# Changes to a minibinder against a Leptospira receiver protein

The starting design was a 94-residue helical minibinder set against a two-component response regulator receiver protein from Leptospira. All structures and binding effects described here were calculated, not observed experimentally.

Target sequence: MNLKDEPNAILCVDDEPIILISLVQELKNKLGREFIFETAQDATEALEVIDDLVSKGTKVVLIVSDWLMPITNGDEFLIQVHKKYPEIPSILVTGHIEEGIFKKVQQEAGTCMIIPKPWNSEELLKVVRKFCYDTK

Starting design: SERDRLKRRLRRAQDHLEMAQESKAEFARARDEMSPEEIAEFFRERFPLSMFFKEAAKAGHAKQKEVLSYIIRLLQERIDELKREIAELKRLLQ

The predicted pose of the binder on its target:
């Protein structure tokens, strides 16, 4: 209804429930109630969530994605998001990335940072703050 | 439409609830029924790339159970949140 006052959204994507919960909890604790934290368990669901948020006027300021399912790997998901929503930056948090996929994501997915898993909480938070506050 | 978005959100929340409940049951069984060696294997198989769980797998049984209890608590908090979201979405879709 009143979309003018609705907080901006951060979307977290991971197929492992406990990893997703831990990431959201860490971000909520450090960023407070300034943001809506949405979650998705795979790439298809993630795109559906983004579409729904944009259609109701909620700004998605960041996507934080872990390694994606074999059906839709991280490069395909982030490239699809960038084609449709080029303004949305992303962070890929992964323990498993081939160098070729890294270059493709950097070239085709726009603003994407890659952070290794297990993540360093301080490093992740610095990058998240940069995208969530500096790009307003 | 708004109604279509709410239906999709409800479906996703119900799916997430089911997975969180299944995950909680799995971790509870590990805590309550597994030996230290079995818990170490469970952590390694489930979280092969996690340094936190790699270290937890090497820890003594008491520490392993502390980690499992923490995980179960996080999952229960998520379950409670999802149940509230589902109830609200159902009211909006009446």
């Amino acid at each position: 209804m009143n979309l003018k006052d609705e907080p901006n959204a951060i979307l977290c994507v991971d197929d492992e429930p406990i990893i997703l919960i831990s990431l959201v909890q860490e971000l909520k604790n450090k960023l407070g109630r300034e943001f809506i934290f949405e979650t998705a368990q795979d790439a298809t669901e993630a795109l559906e969530v983004i579409d729904d948020l944009v259609s109701k006027g909620t700004k998605v300021v960041l996507i934080v994605s872990d390694w994606l399912m074999p059906i839709t790997n991280g490069d395909e998901f982030l490239i699809q998001v960038h084609k449709k929503y080029p303004e949305i930056p992303s962070i890929l948090v992964t323990g498993h990335i081939e160098e070729g996929i890294f270059k493709k994501v950097q070239q085709e997915a726009g603003t994407c940072m890659i952070i290794p898993k297990p993540w360093n909480s301080e490093e992740l938070l610095k990058v998240v703050r940069k995208f969530c506050y500096d790009t307003k | 439409s708004e109604r279509d978005r709410l239906k999709r959100r409800l479906r996703r929340a119900q799916d997430h609830l089911e997975m969180a409940q299944e995950s909680k049951a799995e971790f509870a069984r590990a805590r309550d029924e597994m030996s230290p060696e079995e818990i170490a294997e469970f952590f390694r198989e489930r979280f092969p790339l996690s340094m936190f769980f790699k270290e937890a797998a090497k820890a003594g049984h008491a520490k392993q159970k502390e980690v499992l209890s923490y995980i179960i608590r996080l999952l229960q908090e998520r379950i409670d949140e999802l149940k509230r979201e589902i109830a609200e979405l159902k009211r909006l879709l009446q």

Binder helix 1 presented Arg8, Arg11 and Arg12 to an acidic patch around target Glu48 and Asp52, while its His16 hydrogen-bonded to target Glu45. Binder Phe47, Ile71, Leu74 and Arg78 covered a hydrophobic patch around target Ile18 and Ile21. Each round was compared with the reference, the best design up to that point.

## Round 1: R5F and L75K

With R5F and L75K, predicted binding was far weaker. Binder Arg5 had lain against target Asp52 and Lys56 and hydrogen-bonded to Ser55, while binder Leu75 grazed target Ile21. The variant could not be placed reliably. Either the lost hydrogen bond or a charge beside the hydrophobic patch could have been responsible.

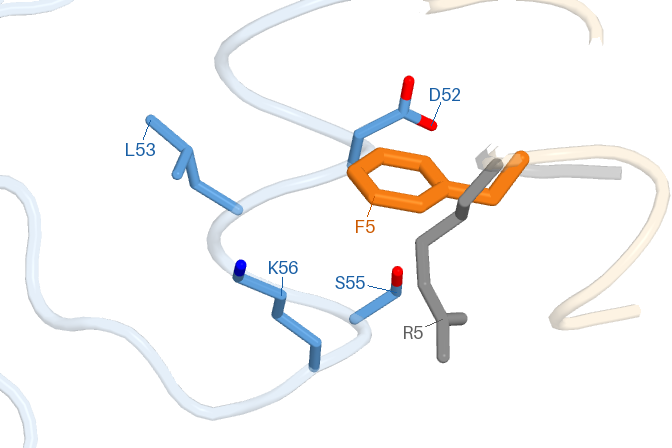
R5F overlaid on the earlier pose near target Asp52, Ser55 and Lys56, with the old side chain gray, the new one orange and target residues blue. The close-ups each come from a single predicted structure, whose polar contacts are dashed; only those that persist from model to model count as bonds in the text.

## Round 2: H16F

H16F was predicted to be severely damaging. The histidine had rested against target Gln41 and Glu45. Phenylalanine keeps a ring but cannot hydrogen-bond to that glutamate, which may explain why no dependable binding mode emerged.

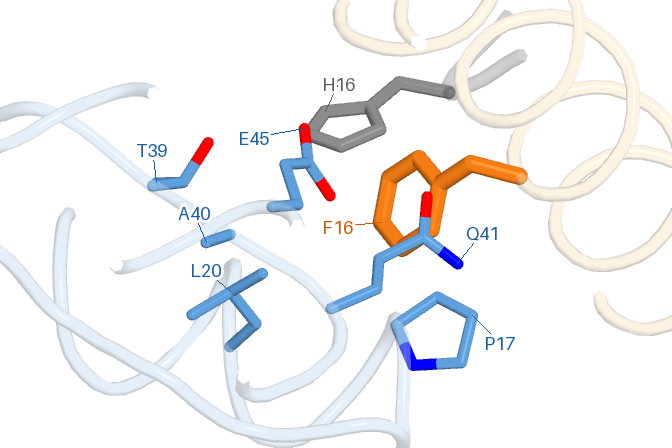
H16F near target Thr39, Gln41 and Glu45.

## Round 3: L75V

L75V was predicted to be tolerated, without a gain, and was not kept. In helix 4, valine sat more firmly against target Ile21 than leucine had, but binder Leu74 lost contact with target Ile18. The two effects may have cancelled.

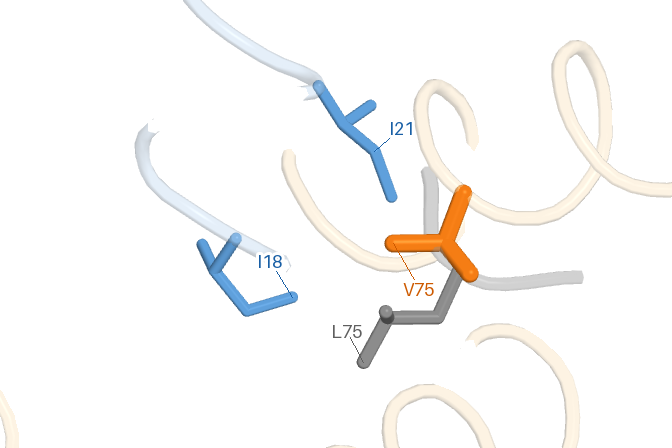
L75V beside target Ile18 and Ile21.

## Round 4: R12D

The calculation strongly disfavored R12D. The arginine had lain across target Glu45 and Val49 and formed salt bridges with Glu48 and Asp52. The variant's position was uncertain, but an aspartate facing those acids would probably be repelled.

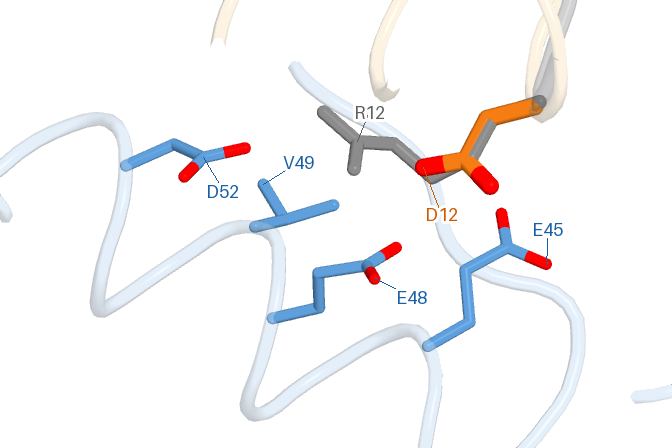
R12D overlaid on the earlier pose near target Glu45, Glu48, Val49 and Asp52.

## Round 5: Y70F

Y70F had a negative predicted effect. This helix 4 tyrosine had only brushed target Gln25, yet removing its hydroxyl left no reliable complex. So light a contact did not explain the loss.

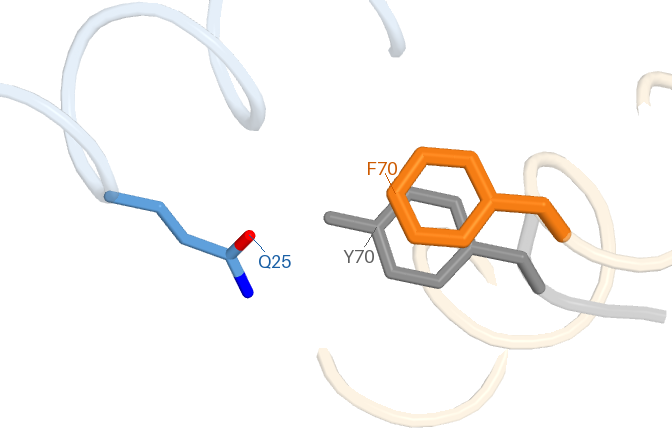
Y70F beside target Gln25.

## Round 6: R12K and R78K

Together, R12K and R78K weakened predicted binding. Binder Arg12 had bridged two target acids, and binder Arg78 had leaned on target Ile21; the lysines' contacts could not be established. Lysine keeps the charge but lacks arginine's reach and broad guanidinium group, which may have mattered at either site.

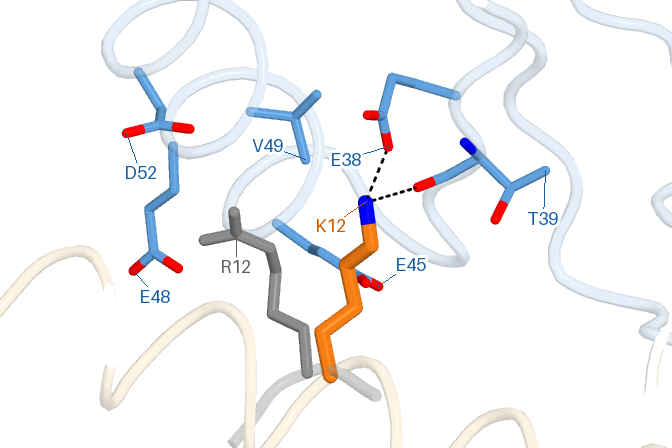
R12K near target Glu45, Glu48 and Asp52.

## Round 7: F27Y

F27Y was predicted to be advantageous, and the variant became the reference. Phenylalanine in helix 1 had no consistent target partner, whereas tyrosine lightly met target Glu16 and Ile18. Binder Phe47 meanwhile lost contact with that glutamate. A ring with a polar tip may suit this boundary between charged and hydrophobic surface.

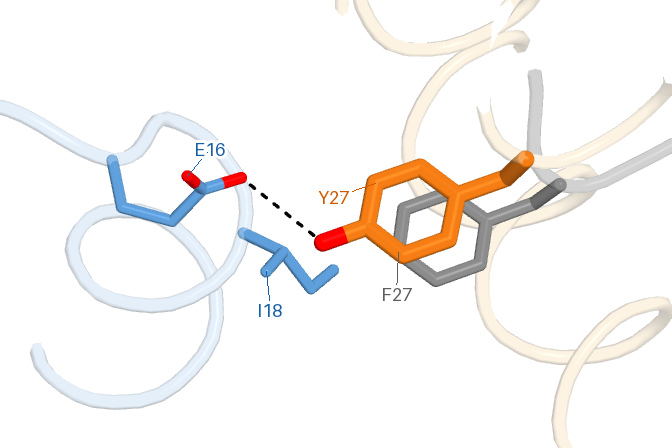
F27Y beside target Glu16 and Ile18.

## Round 8: S23T

Predicted binding was much weaker after S23T. The helix 1 serine had just reached target Pro17, and the variant had no trustworthy placement. Threonine's extra methyl may have crowded a close approach or strained the helix.

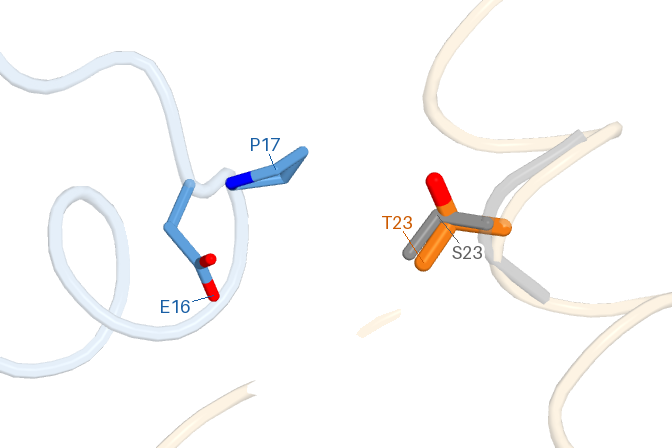
S23T near target Glu16 and Pro17.

## Round 9: F47I

F47I was favored by the calculation and carried forward. The helix 2 phenylalanine had covered target Ile18 and Ile19, while isoleucine only grazed Ile19. However, binder Ser23 now settled against target Pro17, suggesting that less bulk allowed helix 1 to seat better.

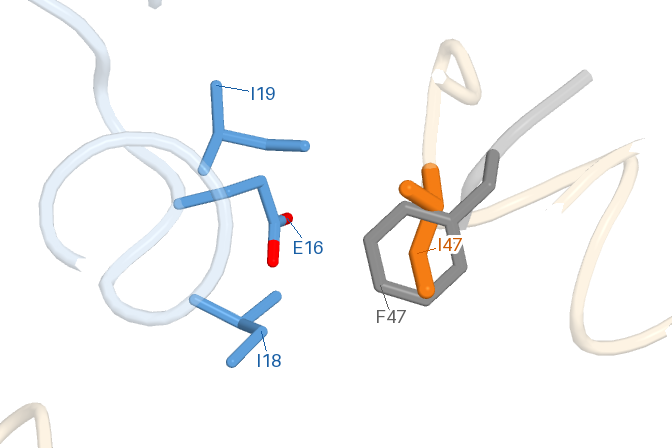
F47I near target Glu16, Ile18 and Ile19.

## Round 10: F53H

F53H left predicted binding about the same, and the reference stood. In helix 3, phenylalanine had skimmed target Ser22, and histidine found no lasting partner. There was apparently little to lose or gain here.

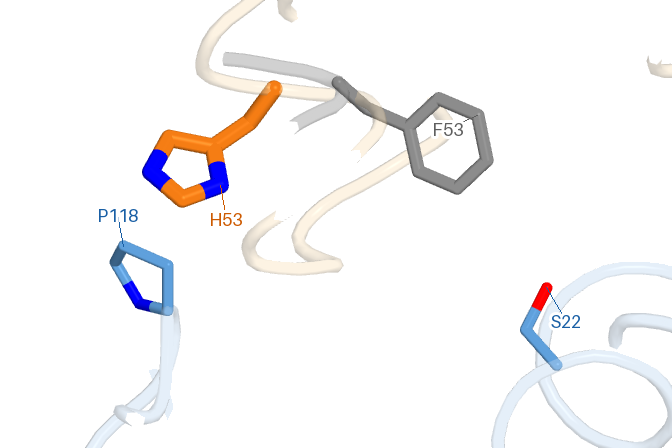
F53H with target Ser22 and Pro118.

## Round 11: R11A and H16Y

The predicted effect of R11A with H16Y was strongly negative. Binder Arg11 had paired with target Glu48, while binder His16 contacted target Thr39 and Gln41 and hydrogen-bonded to Glu45. No convincing complex remained. The missing charge, the larger ring or both could have been the cause.

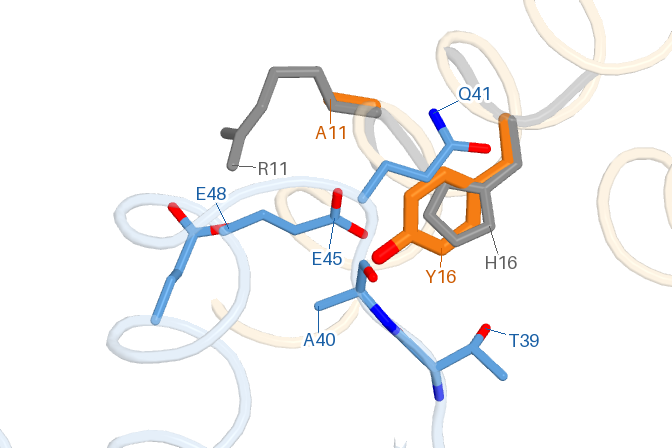
H16Y and R11A overlaid on the earlier pose near target Gln41, Glu45 and Glu48.

## Round 12: H16Y and R46V

Combining H16Y with R46V was also predicted to be highly damaging. Binder Arg46 in helix 2 had only a glancing contact with target Glu16, and the new arrangement was unresolved. Neither change was isolated, but heavy losses in every variant replacing binder His16 suggested that its site suited a small, polar ring.

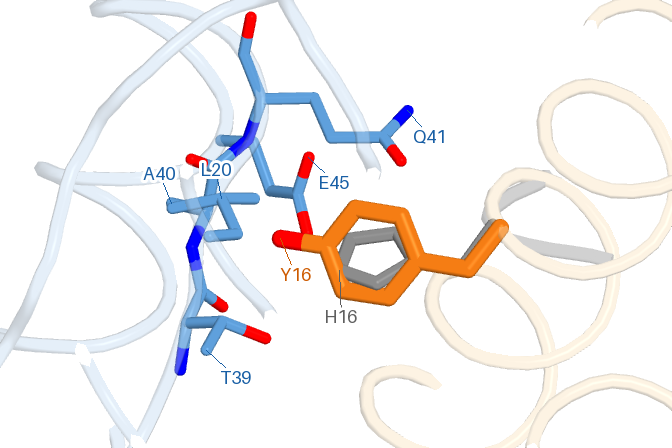
H16Y overlaid on the earlier pose near target Thr39, Gln41 and Glu45.

## Round 13: R8T and L74Y

R8T and L74Y gave far weaker predicted binding. Binder Arg8 had lain along target Glu48 and formed a salt bridge with Asp52, while binder Leu74 fitted against target Ile18 and Ile21. Without a reliable model, lost charge pairing and crowding of the hydrophobic patch were both plausible.

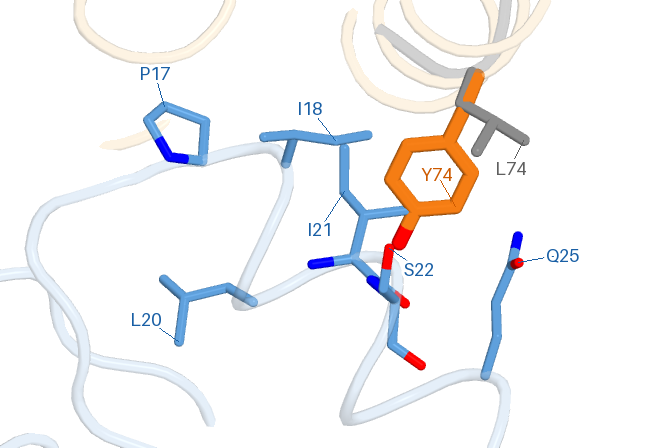
L74Y near target Ile18, Ile21 and Gln25.

## Round 14: R5Y and I47A

R5Y with I47A had a positive predicted effect, and both entered the reference. Binder Tyr5 retained contact with target Asp52 and Lys56 but lost the hydrogen bond to Ser55, and binder Ala47 no longer reached target Ile19. Binder Glu2 gained a salt bridge with target Lys56, and binder Phe53 met target Ile18.

Either change could have brought the gain. The result also suggested that losing the Ser55 hydrogen bond was not enough to explain round 1.

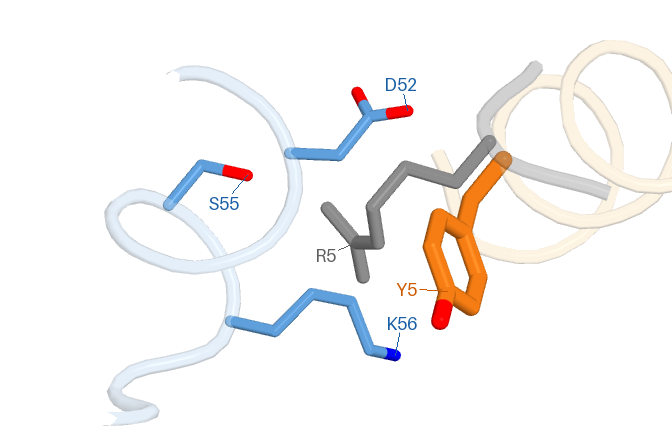
R5Y beside target Asp52, Ser55 and Lys56.

## Round 15: R8P

R8P was disfavored by the calculation. Arginine's contact with target Glu48 and salt bridge to Asp52 gave way to a faint touch on Asp52. The bridge from binder Glu2 to target Lys56 also disappeared, perhaps because proline distorted helix 1.

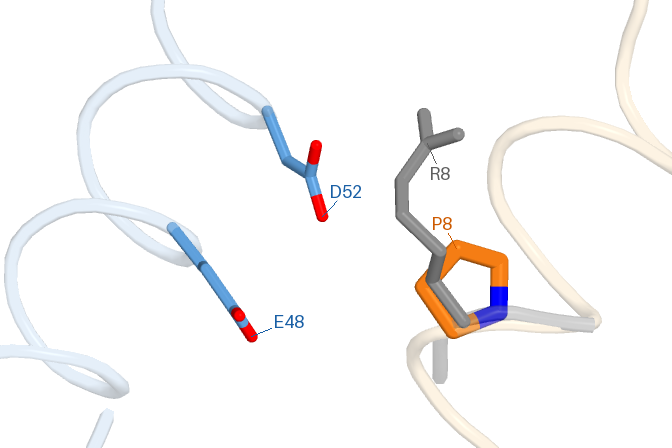
R8P beside target Glu48 and Asp52.

## Round 16: D15N

D15N was predicted to be neutral and was not retained. Both side chains only brushed target Gln41 from helix 1, so this charge seemed to matter little.

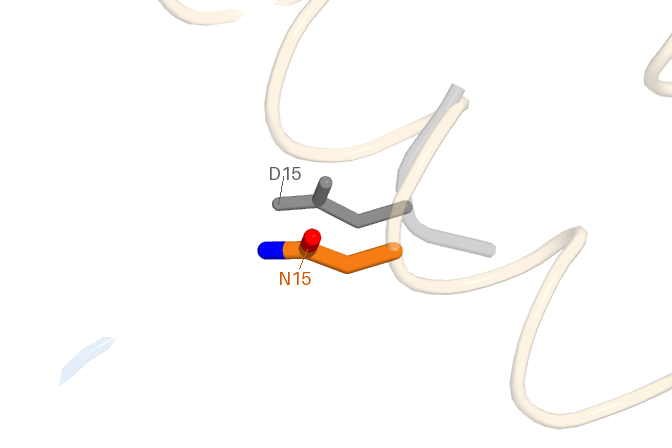
D15N, with no target residue close enough to be drawn.

## Round 17: L75F

Predicted binding was weaker with L75F. Phenylalanine pressed against target Pro17, Ile18 and Ile21, which leucine had only skimmed, but binder Leu74 lost target Ile18. Valine had been tolerated despite the same loss, so the ring's bulk may have added strain.

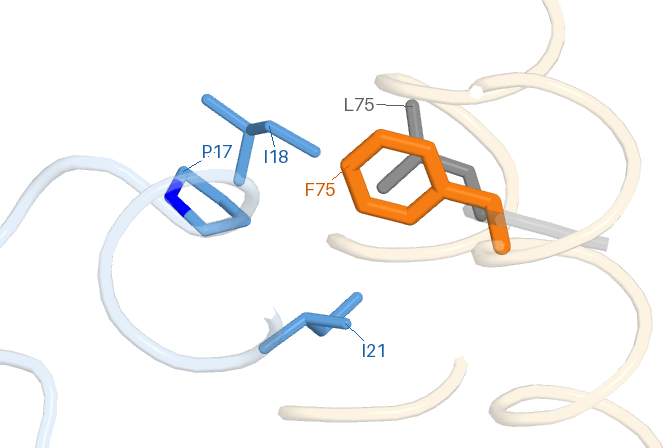
L75F near target Pro17, Ile18 and Ile21.

## Round 18: F53H

On the current reference, F53H was predicted to be advantageous and was kept. Histidine touched target Ile18 and Ile19 more lightly than phenylalanine had, while binder Leu49, Lys54 and Leu75 gained packing against target Glu16, Pro118 and Ile18, respectively. Position 53 had different neighbors than in round 10, and a smaller ring may now have let surrounding residues settle.

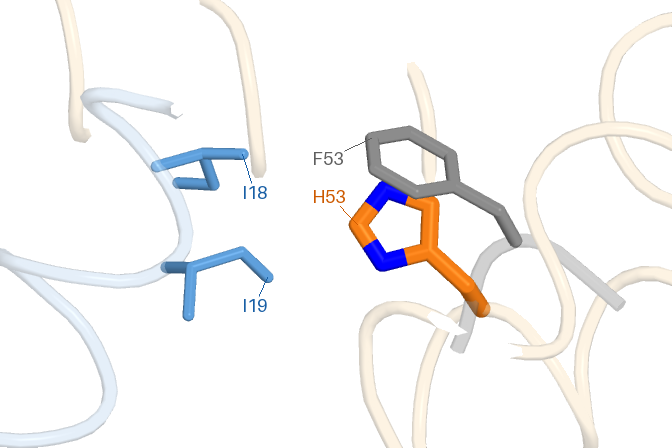
F53H beside target Ile18 and Ile19.

## Round 19: L74F

L74F was predicted to be damaging. Leucine had spanned target Ile18 and Ile21 from helix 4, whereas phenylalanine held only Ile18. The flat ring probably fitted this pair less well than a branched chain.

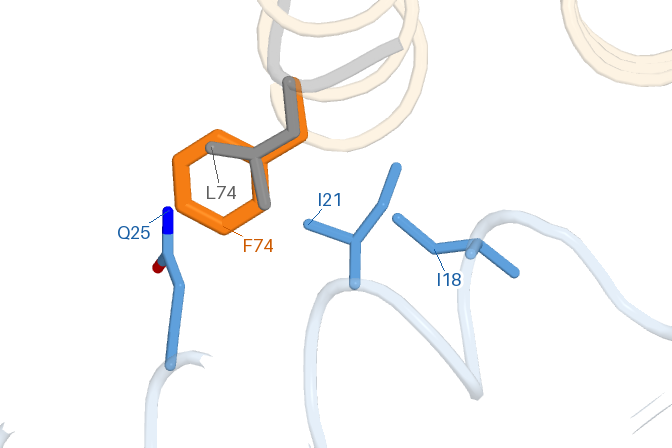
L74F near target Ile18, Ile21 and Gln25.

## The final design: R5Y, F27Y, F47A and F53H

The round 18 variant was the best overall, with a confidently modelled interface and far stronger predicted binding than the start.

Final sequence: SERDYLKRRLRRAQDHLEMAQESKAEYARARDEMSPEEIAEFFRERAPLSMFHKEAAKAGHAKQKEVLSYIIRLLQERIDELKREIAELKRLLQ

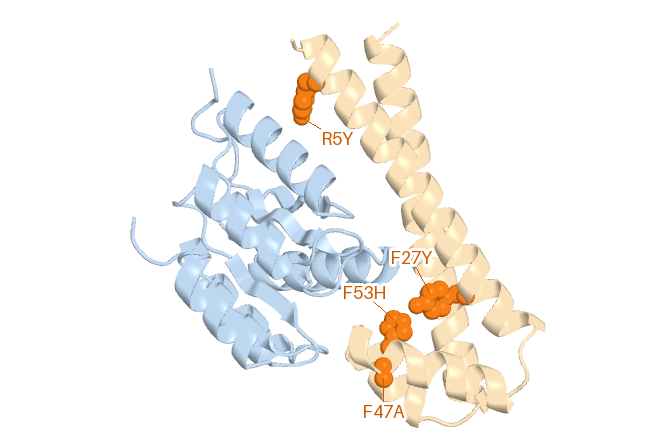
The final complex, with the target pale blue, the binder pale orange and side chains that differ from the start as orange spheres.

## What this target wants from a binder

The predictions favored arginines at binder positions 8 and 12 against target Glu48 and Asp52, and binder His16 hydrogen-bonded to target Glu45. The target's Pro17, Ile18 and Ile21 patch was best covered by binder Ile71, Leu74, a modest aliphatic residue at 75 and the long chain of Arg78, with small Ser23 and polar-tipped Tyr27 alongside. Smaller side chains were favored at binder position 47 and, depending on context, at 53. Binder Tyr5 was favored in combination with Ala47.

The calculations argued against an acid at binder position 12, proline at 8, larger rings at 16, threonine at 23, aromatics at 74 or 75, and removal of the Tyr70 hydroxyl. Around the hydrophobic patch, they tended to prefer side chains that left their neighbors room to fit.